Nanobody side chains at a tryptophan-bearing site on acylphosphatase

A tryptophan in a loop near the C-terminus was the most distinctive residue of this site on a eukaryotic acylphosphatase. Around it lay other aromatic side chains, a pair of aspartates and a helix bearing arginine, leucine and asparagine. The binder was a 113-residue nanobody. All structures and binding effects described here were computed, and none was measured.

Target sequence: METHTYHIRGKVQNVMFRQTLIRAALNRGLRGGATNEKPDKHLVSLTLSGQKNKIDEIINFLKSGQSLNSWHAQAQSVNELPNVIPIEQHQVTTDNVDQFHWNPSVQFYLN

Starting nanobody: DVQLVESGGGLVQPGGSLRLSCAASESLSSISAVAWYRQGPGEQRELVAVIFRRGITKYADSVKGRFTISRDNAKNMVYLLMSNLRPEDTAVYYCNRFGGVPWGQGTQVTVSS

Structure prediction before any mutation:
Amino acid sequence: METHTYHIRGKVQNVMFRQTLIRAALNRGLRGGATNEKPDKHLVSLTLSGQKNKIDEIINFLKSGQSLNSWHAQAQSVNELPNVIPIEQHQVTTDNVDQFHWNPSVQFYLN
Amino acid sequence: DVQLVESGGGLVQPGGSLRLSCAASESLSSISAVAWYRQGPGEQRELVAVIFRRGITKYADSVKGRFTISRDNAKNMVYLLMSNLRPEDTAVYYCNRFGGVPWGQGTQVTVSS
């Protein structure tokens, strides 16, 4: 079991970016959390906890530059942080993601 | 990759009931949310209902109170119980991961007097 925190820059606000990532984490048996880092509309912090190979699936997808969903959410850079942001401090988590509004027509390419 | 296969469609009279089934090729515990969608003649595909792994459900307004989505993790099945059916419910119904692609063949439901 490992826990890592990343800064992700790109098209990451108003495109269901956090929700897409956290749903993908759930699908892999991970715990996680994601936060829009104000005031920078292009920055999200992401914490993932669980099996390293499952964490790497998500991180490698982000690094590929592919869109995460049909709203064109996309990472341009991914940088691991030296310190972990606890999942409980994040805005969207594997514990609360099901309570967020989902666009009913969204398609997830990272699922 | 998880496959979800729809079944249970058919012809039913207005006011009738029908239960659709969605069989998963792998454990449902690895799927965070399963949804039913439908596409009527000449219409865009729309979300009908979704069930999340923790049991939260959401419904389109047009079916709320008439349709019930449920899951049976032991059987790897998701169901859509449709009650008080109306002609406008006529569509091909699809089961998929919420937000997932690609789509299966679907199962036809026709509500006609």

Residues are numbered sequentially along each chain, without an antibody numbering scheme. At the start, binder S32 in CDR1 hydrogen-bonded to target R23 and N27 and lay against R23 and L26. In CDR2, F52 rested on target R23, D98 and the tryptophan, W102, while R54 formed a salt bridge with target D95. In CDR3, F98 touched target W102 and F108, G99 paired its backbone with that of F108, and V101 met Q107. A script chose the swaps, and each design was made from and compared with the best one so far, called the reference.

F98M left computed binding about level. The CDR3 phenylalanine had sat against target W102 and F108, and the more flexible methionine lay against R23 and W102 instead. Binder L47 and V50 gained contact with W102, while F52 lost it; binder S32 also stopped packing against target R23, and I56 left target D98. These gains and losses may have cancelled, and the starting nanobody remained the reference.

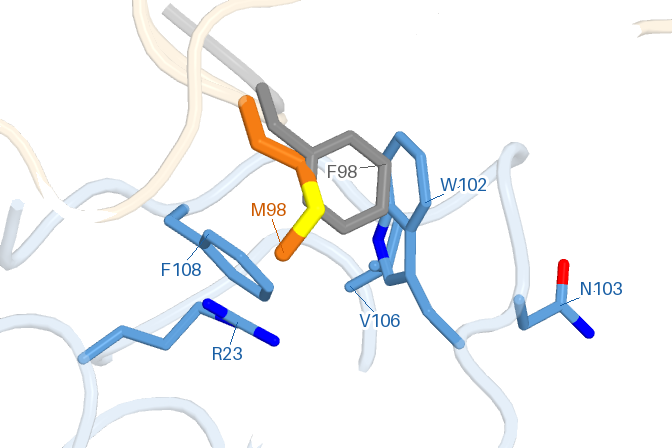
F98M near target R23, W102 and F108, with the old side chain in gray, the new one in orange and target residues in blue. These views use one predicted model apiece and draw its polar contacts as dashes; some don't hold up in repeat predictions, and the text doesn't count them.

With R53N+F98M, computed binding went up. Binder R53 in CDR2 had hydrogen-bonded to the backbone of target L26, whereas the shorter asparagine had no lasting contact. M98 lay against target W102, as did framework residues Y37 and L47, and binder K58 now bonded to the backbone of target D98 in place of F100. The packing lost with F98M alone was lost again. Since that swap had been neutral, R53N appeared to make the difference, at least alongside methionine, perhaps by letting the nanobody settle differently. This design became the reference.

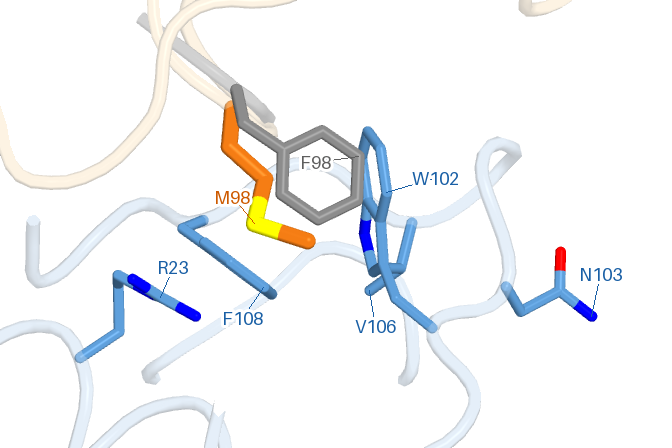
The F98M swap of R53N+F98M, with target R23, W102, V106 and F108.

F52N+K58L was far inferior by the score, and the model could not place it reliably on the target. In the reference, the ring of binder F52 had covered target R23 and D98, and binder K58 had bonded to the D98 backbone. Asparagine offered much less surface, and leucine had no side-chain hydrogen-bond donor. Either CDR2 change could have been responsible.

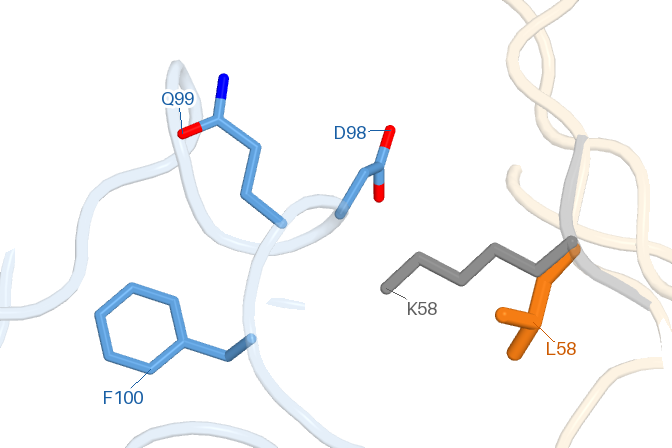
K58L beside target D98, Q99 and F100, with the variant laid onto the reference pose.

Computed binding fell sharply with G100L, which had no dependable pose. Binder G100 in CDR3 had only grazed target N111, so lost contacts did not explain the result. Glycine allows backbone angles that other residues disfavor, and the loop may have needed that freedom or lacked room for leucine.

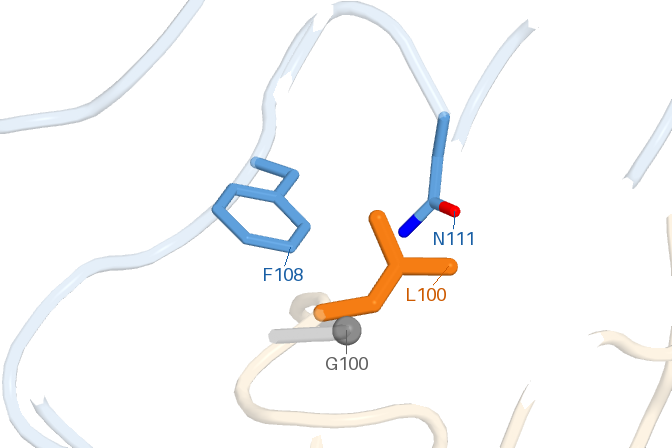
G100L near target F108 and N111, superimposed on the reference pose.

G99I also sent computed binding far down and left the binding position uncertain. Binder G99 had made a backbone-to-backbone hydrogen bond with target F108. Isoleucine could in principle make the same bond, but its branched side chain may have kept the main chains apart or reshaped CDR3.

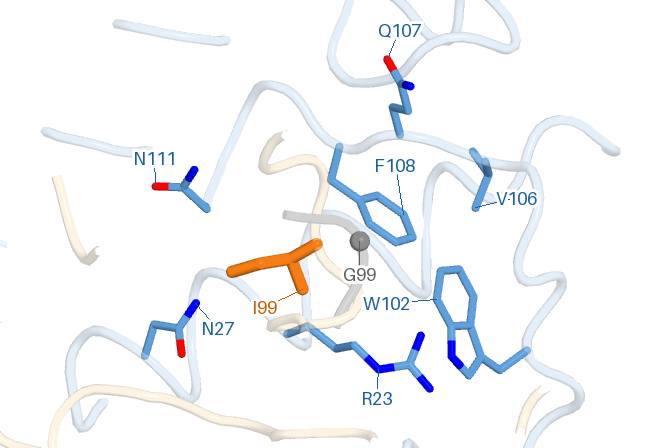
G99I among target V106, Q107, F108 and N111.

By the score, S32N+R54F was much inferior, with no trustworthy placement. The small binder S32 had hydrogen-bonded to R23 and N27 on the target helix, and binder R54 had bonded to the target T94 backbone and paired with D95. Asparagine may have been too large for the serine's place, and phenylalanine could not form a salt bridge. The effects of the two swaps could not be separated.

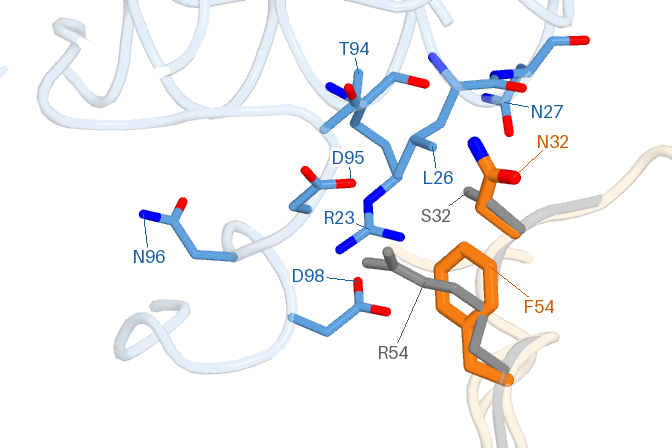
S32N+R54F laid onto the reference pose, with target R23, L26, N27, T94 and D95.

G100Y brought a large drop in computed binding, and no convincing complex emerged. Tyrosine offered an aromatic ring and a hydroxyl where binder G100 had merely brushed target N111, yet it fared as leucine had. That suggested a problem with bulk or the loss of glycine, whatever the new side chain's chemistry.

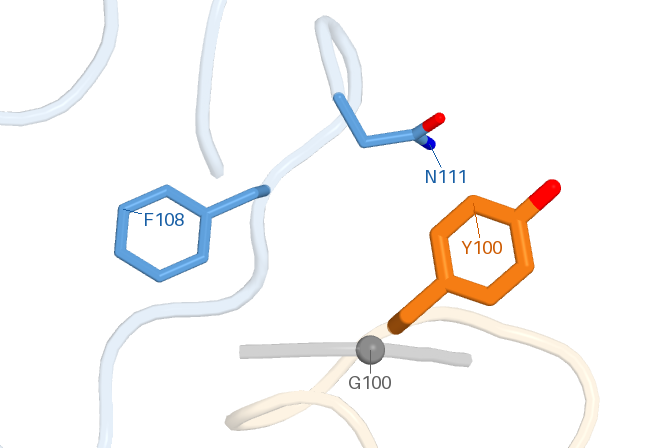
G100Y next to target F108 and N111.

R97T proved far inferior by the score and could not be positioned with confidence. Binder R97, at the base of CDR3, had lain against target N111. The short, branched threonine probably lacked that reach. The contact seemed modest for so large an effect, so the arginine may also have supported the loop's shape.

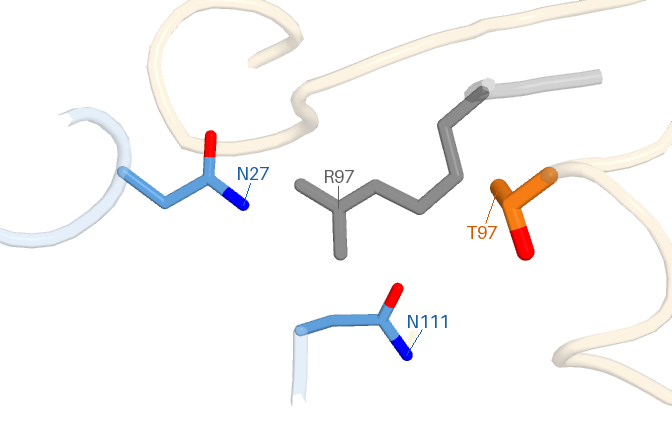
R97T with target N27 and N111.

For G99R, computed binding went down steeply, again without a reliable pose. Arginine is long and charged where isoleucine is compact and nonpolar, but both did poorly in place of binder G99. The likely common cause was a side chain intruding where the CDR3 backbone had met that of target F108.

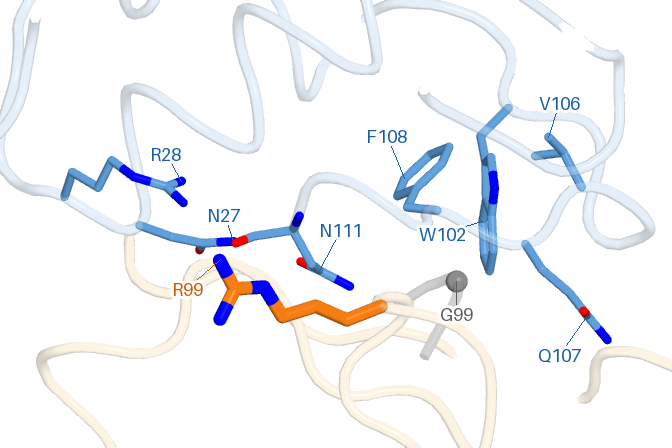
G99R placed on the reference pose, near target N27, Q107, F108 and N111.

K58H+M98W came out far inferior by the score, its placement unresolved. Histidine was shorter than the binder lysine that had reached the target D98 backbone. Tryptophan was much larger and stiffer than the binder methionine that had rested on target W102. Lost reach, crowding or both could have accounted for the result.

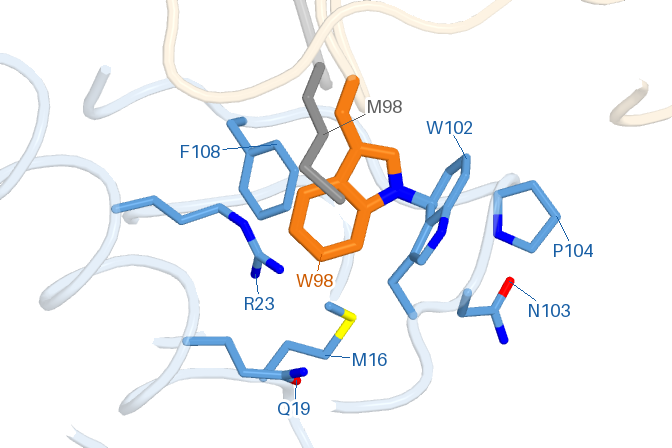
The M98W swap of K58H+M98W, with target R23, W102, P104 and F108.

K58F on its own lowered computed binding greatly and yielded no credible pose. The amine of binder K58 had donated a hydrogen bond to the target D98 backbone, which a phenyl ring could not do. This single swap suggested that the CDR2 lysine mattered in its own right, possibly also through its positive charge near an acidic residue.

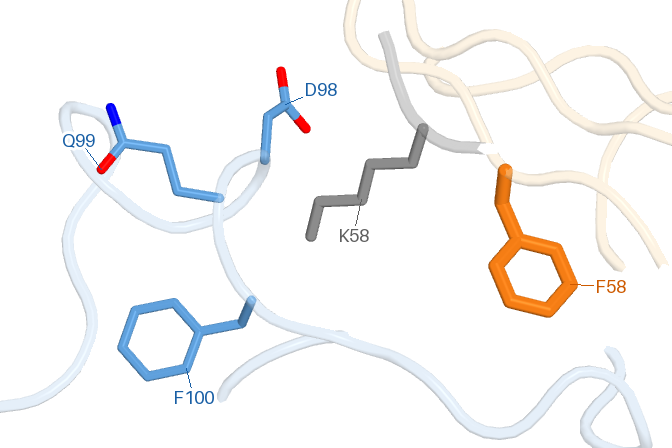
K58F facing target D98, Q99 and F100.

With M98Y, computed binding went down. Binder M98 had touched only target W102, whereas tyrosine lay against R23, W102, V106 and F108 and hydrogen-bonded to the N103 backbone. Binder V50 and K58 also gained contact with W102. However, binder S32 lost a hydrogen bond to target R23, K58 lost its bond to target D98, and Y37 left W102. The larger ring apparently made its own contacts at the expense of others, and methionine was kept.

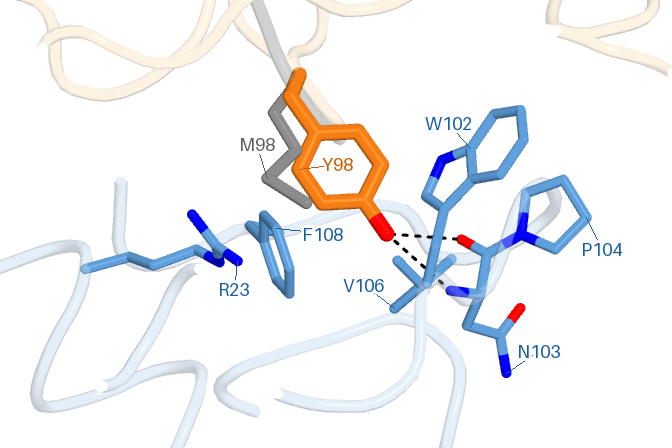
M98Y among target R23, W102, N103, V106 and F108.

K58Y was inferior by a wide margin on the score and had no well-defined pose. Unlike phenylalanine, tyrosine could donate a hydrogen bond, but this did not make up for the binder lysine that had bonded to the target D98 backbone. A flexible, positively charged side chain seemed better suited there than a rigid, neutral ring.

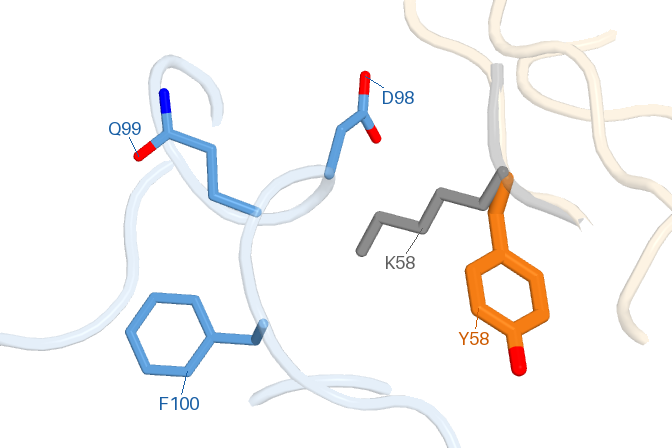
K58Y overlaid on the reference pose, beside target D98, Q99 and F100.

A35V was superior by the score. Binder A35, at the end of CDR1, had hardly reached target W102, while valine packed against it. Binder M98 gained contact with target F108, although Y37 lost its contact with W102. The added methyl groups plausibly filled a small gap beside the indole ring without disturbing the nearby hydrogen bonds. This design, carrying A35V+R53N+F98M, became the reference.

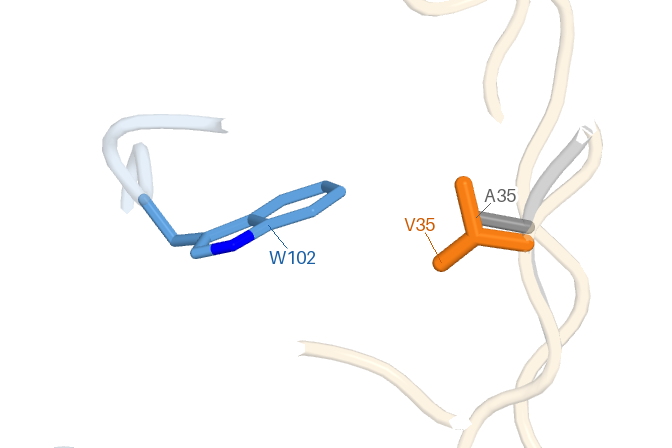
A35V against target W102.

Computed binding dropped heavily for M98F+G99A, and its position on the target was uncertain. Binder M98 had been lying against target W102 and F108, with G99 bonded to the F108 backbone. Phenylalanine had been tolerated in the starting nanobody, while other replacements of G99 had done badly, so suspicion fell on the alanine. This was not isolated, however, and the ring might have fitted less well with V35 present.

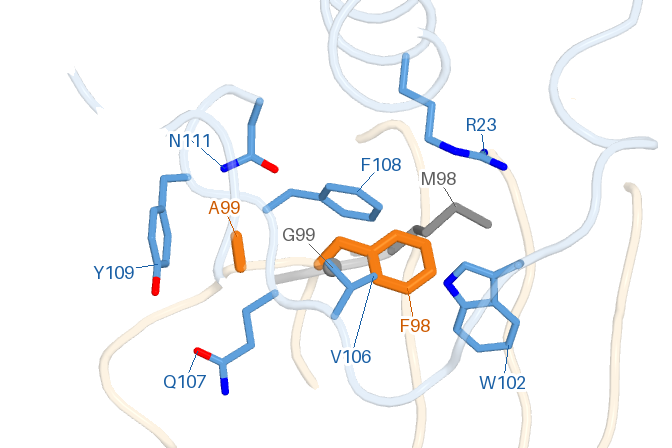
M98F+G99A near target R23, W102, Q107 and F108.

M98Y, repeated with V35 in place, was far inferior by the score. Where methionine had met target W102 and F108, tyrosine again added R23, V106 and a hydrogen bond to the N103 backbone. Binder K58 gained contact with target W102 and a bond to the F100 backbone. But binder S32 again lost a hydrogen bond to target R23, and V35 was parted from W102. The tyrosine seemed to undo the valine's packing, which could explain why it cost more this time.

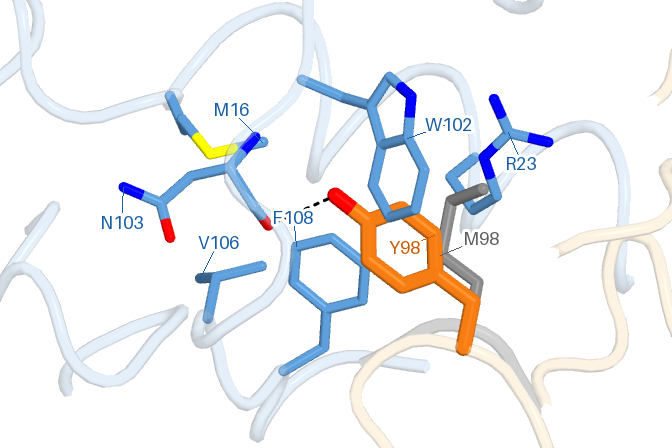
M98Y in the V35 background, with target R23, W102, N103, V106 and F108.

S30T+F52R took computed binding a long way down, leaving no reliable model of the complex. Binder S30 in CDR1 had only skimmed target N27, whereas binder F52 had rested on target R23 and D98. Arginine might have paired with the aspartate, but it also brought a positive charge close to R23 and removed a flat packing surface. F52R was the likelier cause, though it was not tried alone.

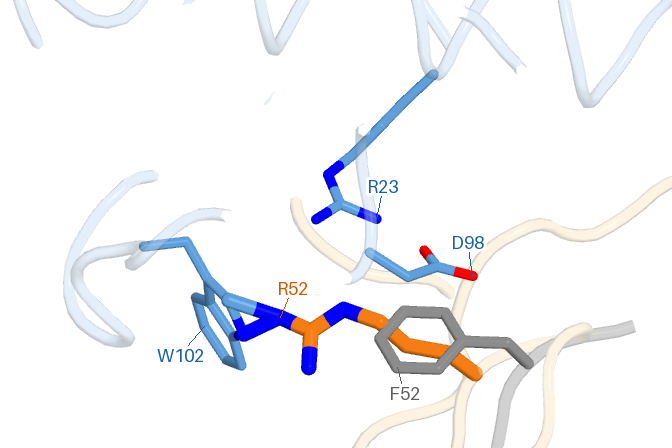
The F52R swap of S30T+F52R, with target R23, D98 and W102.

S30W+K58Y ranked far below the reference in computed binding and found no secure pose. It put a large ring where binder S30 had scarcely met target N27, and removed the lysine that had bonded to the target D98 backbone. K58Y alone had already caused a large loss, so little could be concluded about S30W beyond its failure to compensate.

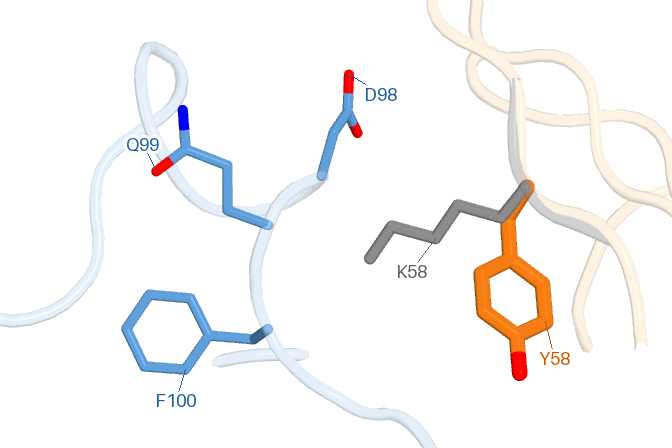
The K58Y swap of S30W+K58Y, laid onto the reference pose near target D98, Q99 and F100.

The best design overall was A35V+R53N+F98M. Its computed binding was far superior to that of the starting nanobody, although its predicted interface was only moderately confident.

Final nanobody: DVQLVESGGGLVQPGGSLRLSCAASESLSSISAVVWYRQGPGEQRELVAVIFNRGITKYADSVKGRFTISRDNAKNMVYLLMSNLRPEDTAVYYCNRMGGVPWGQGTQVTVSS

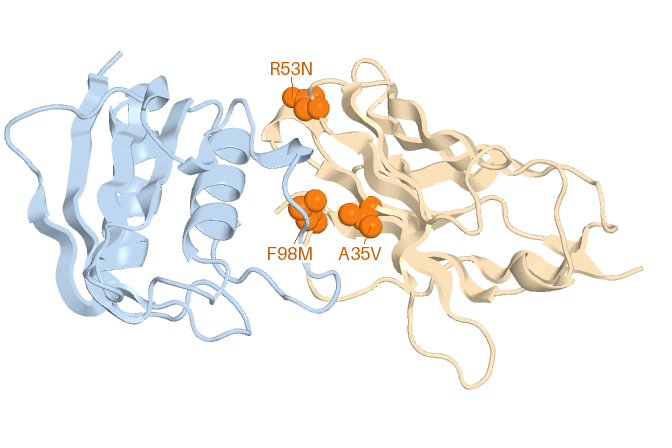
The whole final complex, with the target in pale blue, the binder in pale orange and the side chains that differ from the start as orange spheres.

For this target, the predictions favored medium-sized nonpolar side chains around W102: valine at binder position 35, methionine at 98 and the existing leucine at 47. In CDR3 they favored glycine at 99, where the backbone paired with target F108, glycine at 100, and arginine at 97 against target N111. In CDR2 they favored lysine at 58, bonded to the target D98 backbone, and asparagine over arginine at 53, at least together with M98. The best design also kept binder S32 bonded to target R23 and N27, F52 against target R23 and D98, and R54 paired with target D95. These looked worth preserving, though they were only changed in paired swaps.

The predictions argued against bulky replacements for either CDR3 glycine, aromatic rings at binder position 58, threonine at 97 and tyrosine at 98. They favored a small, well-placed addition beside target W102 over a large side chain that touched more of the target while displacing its neighbors' contacts.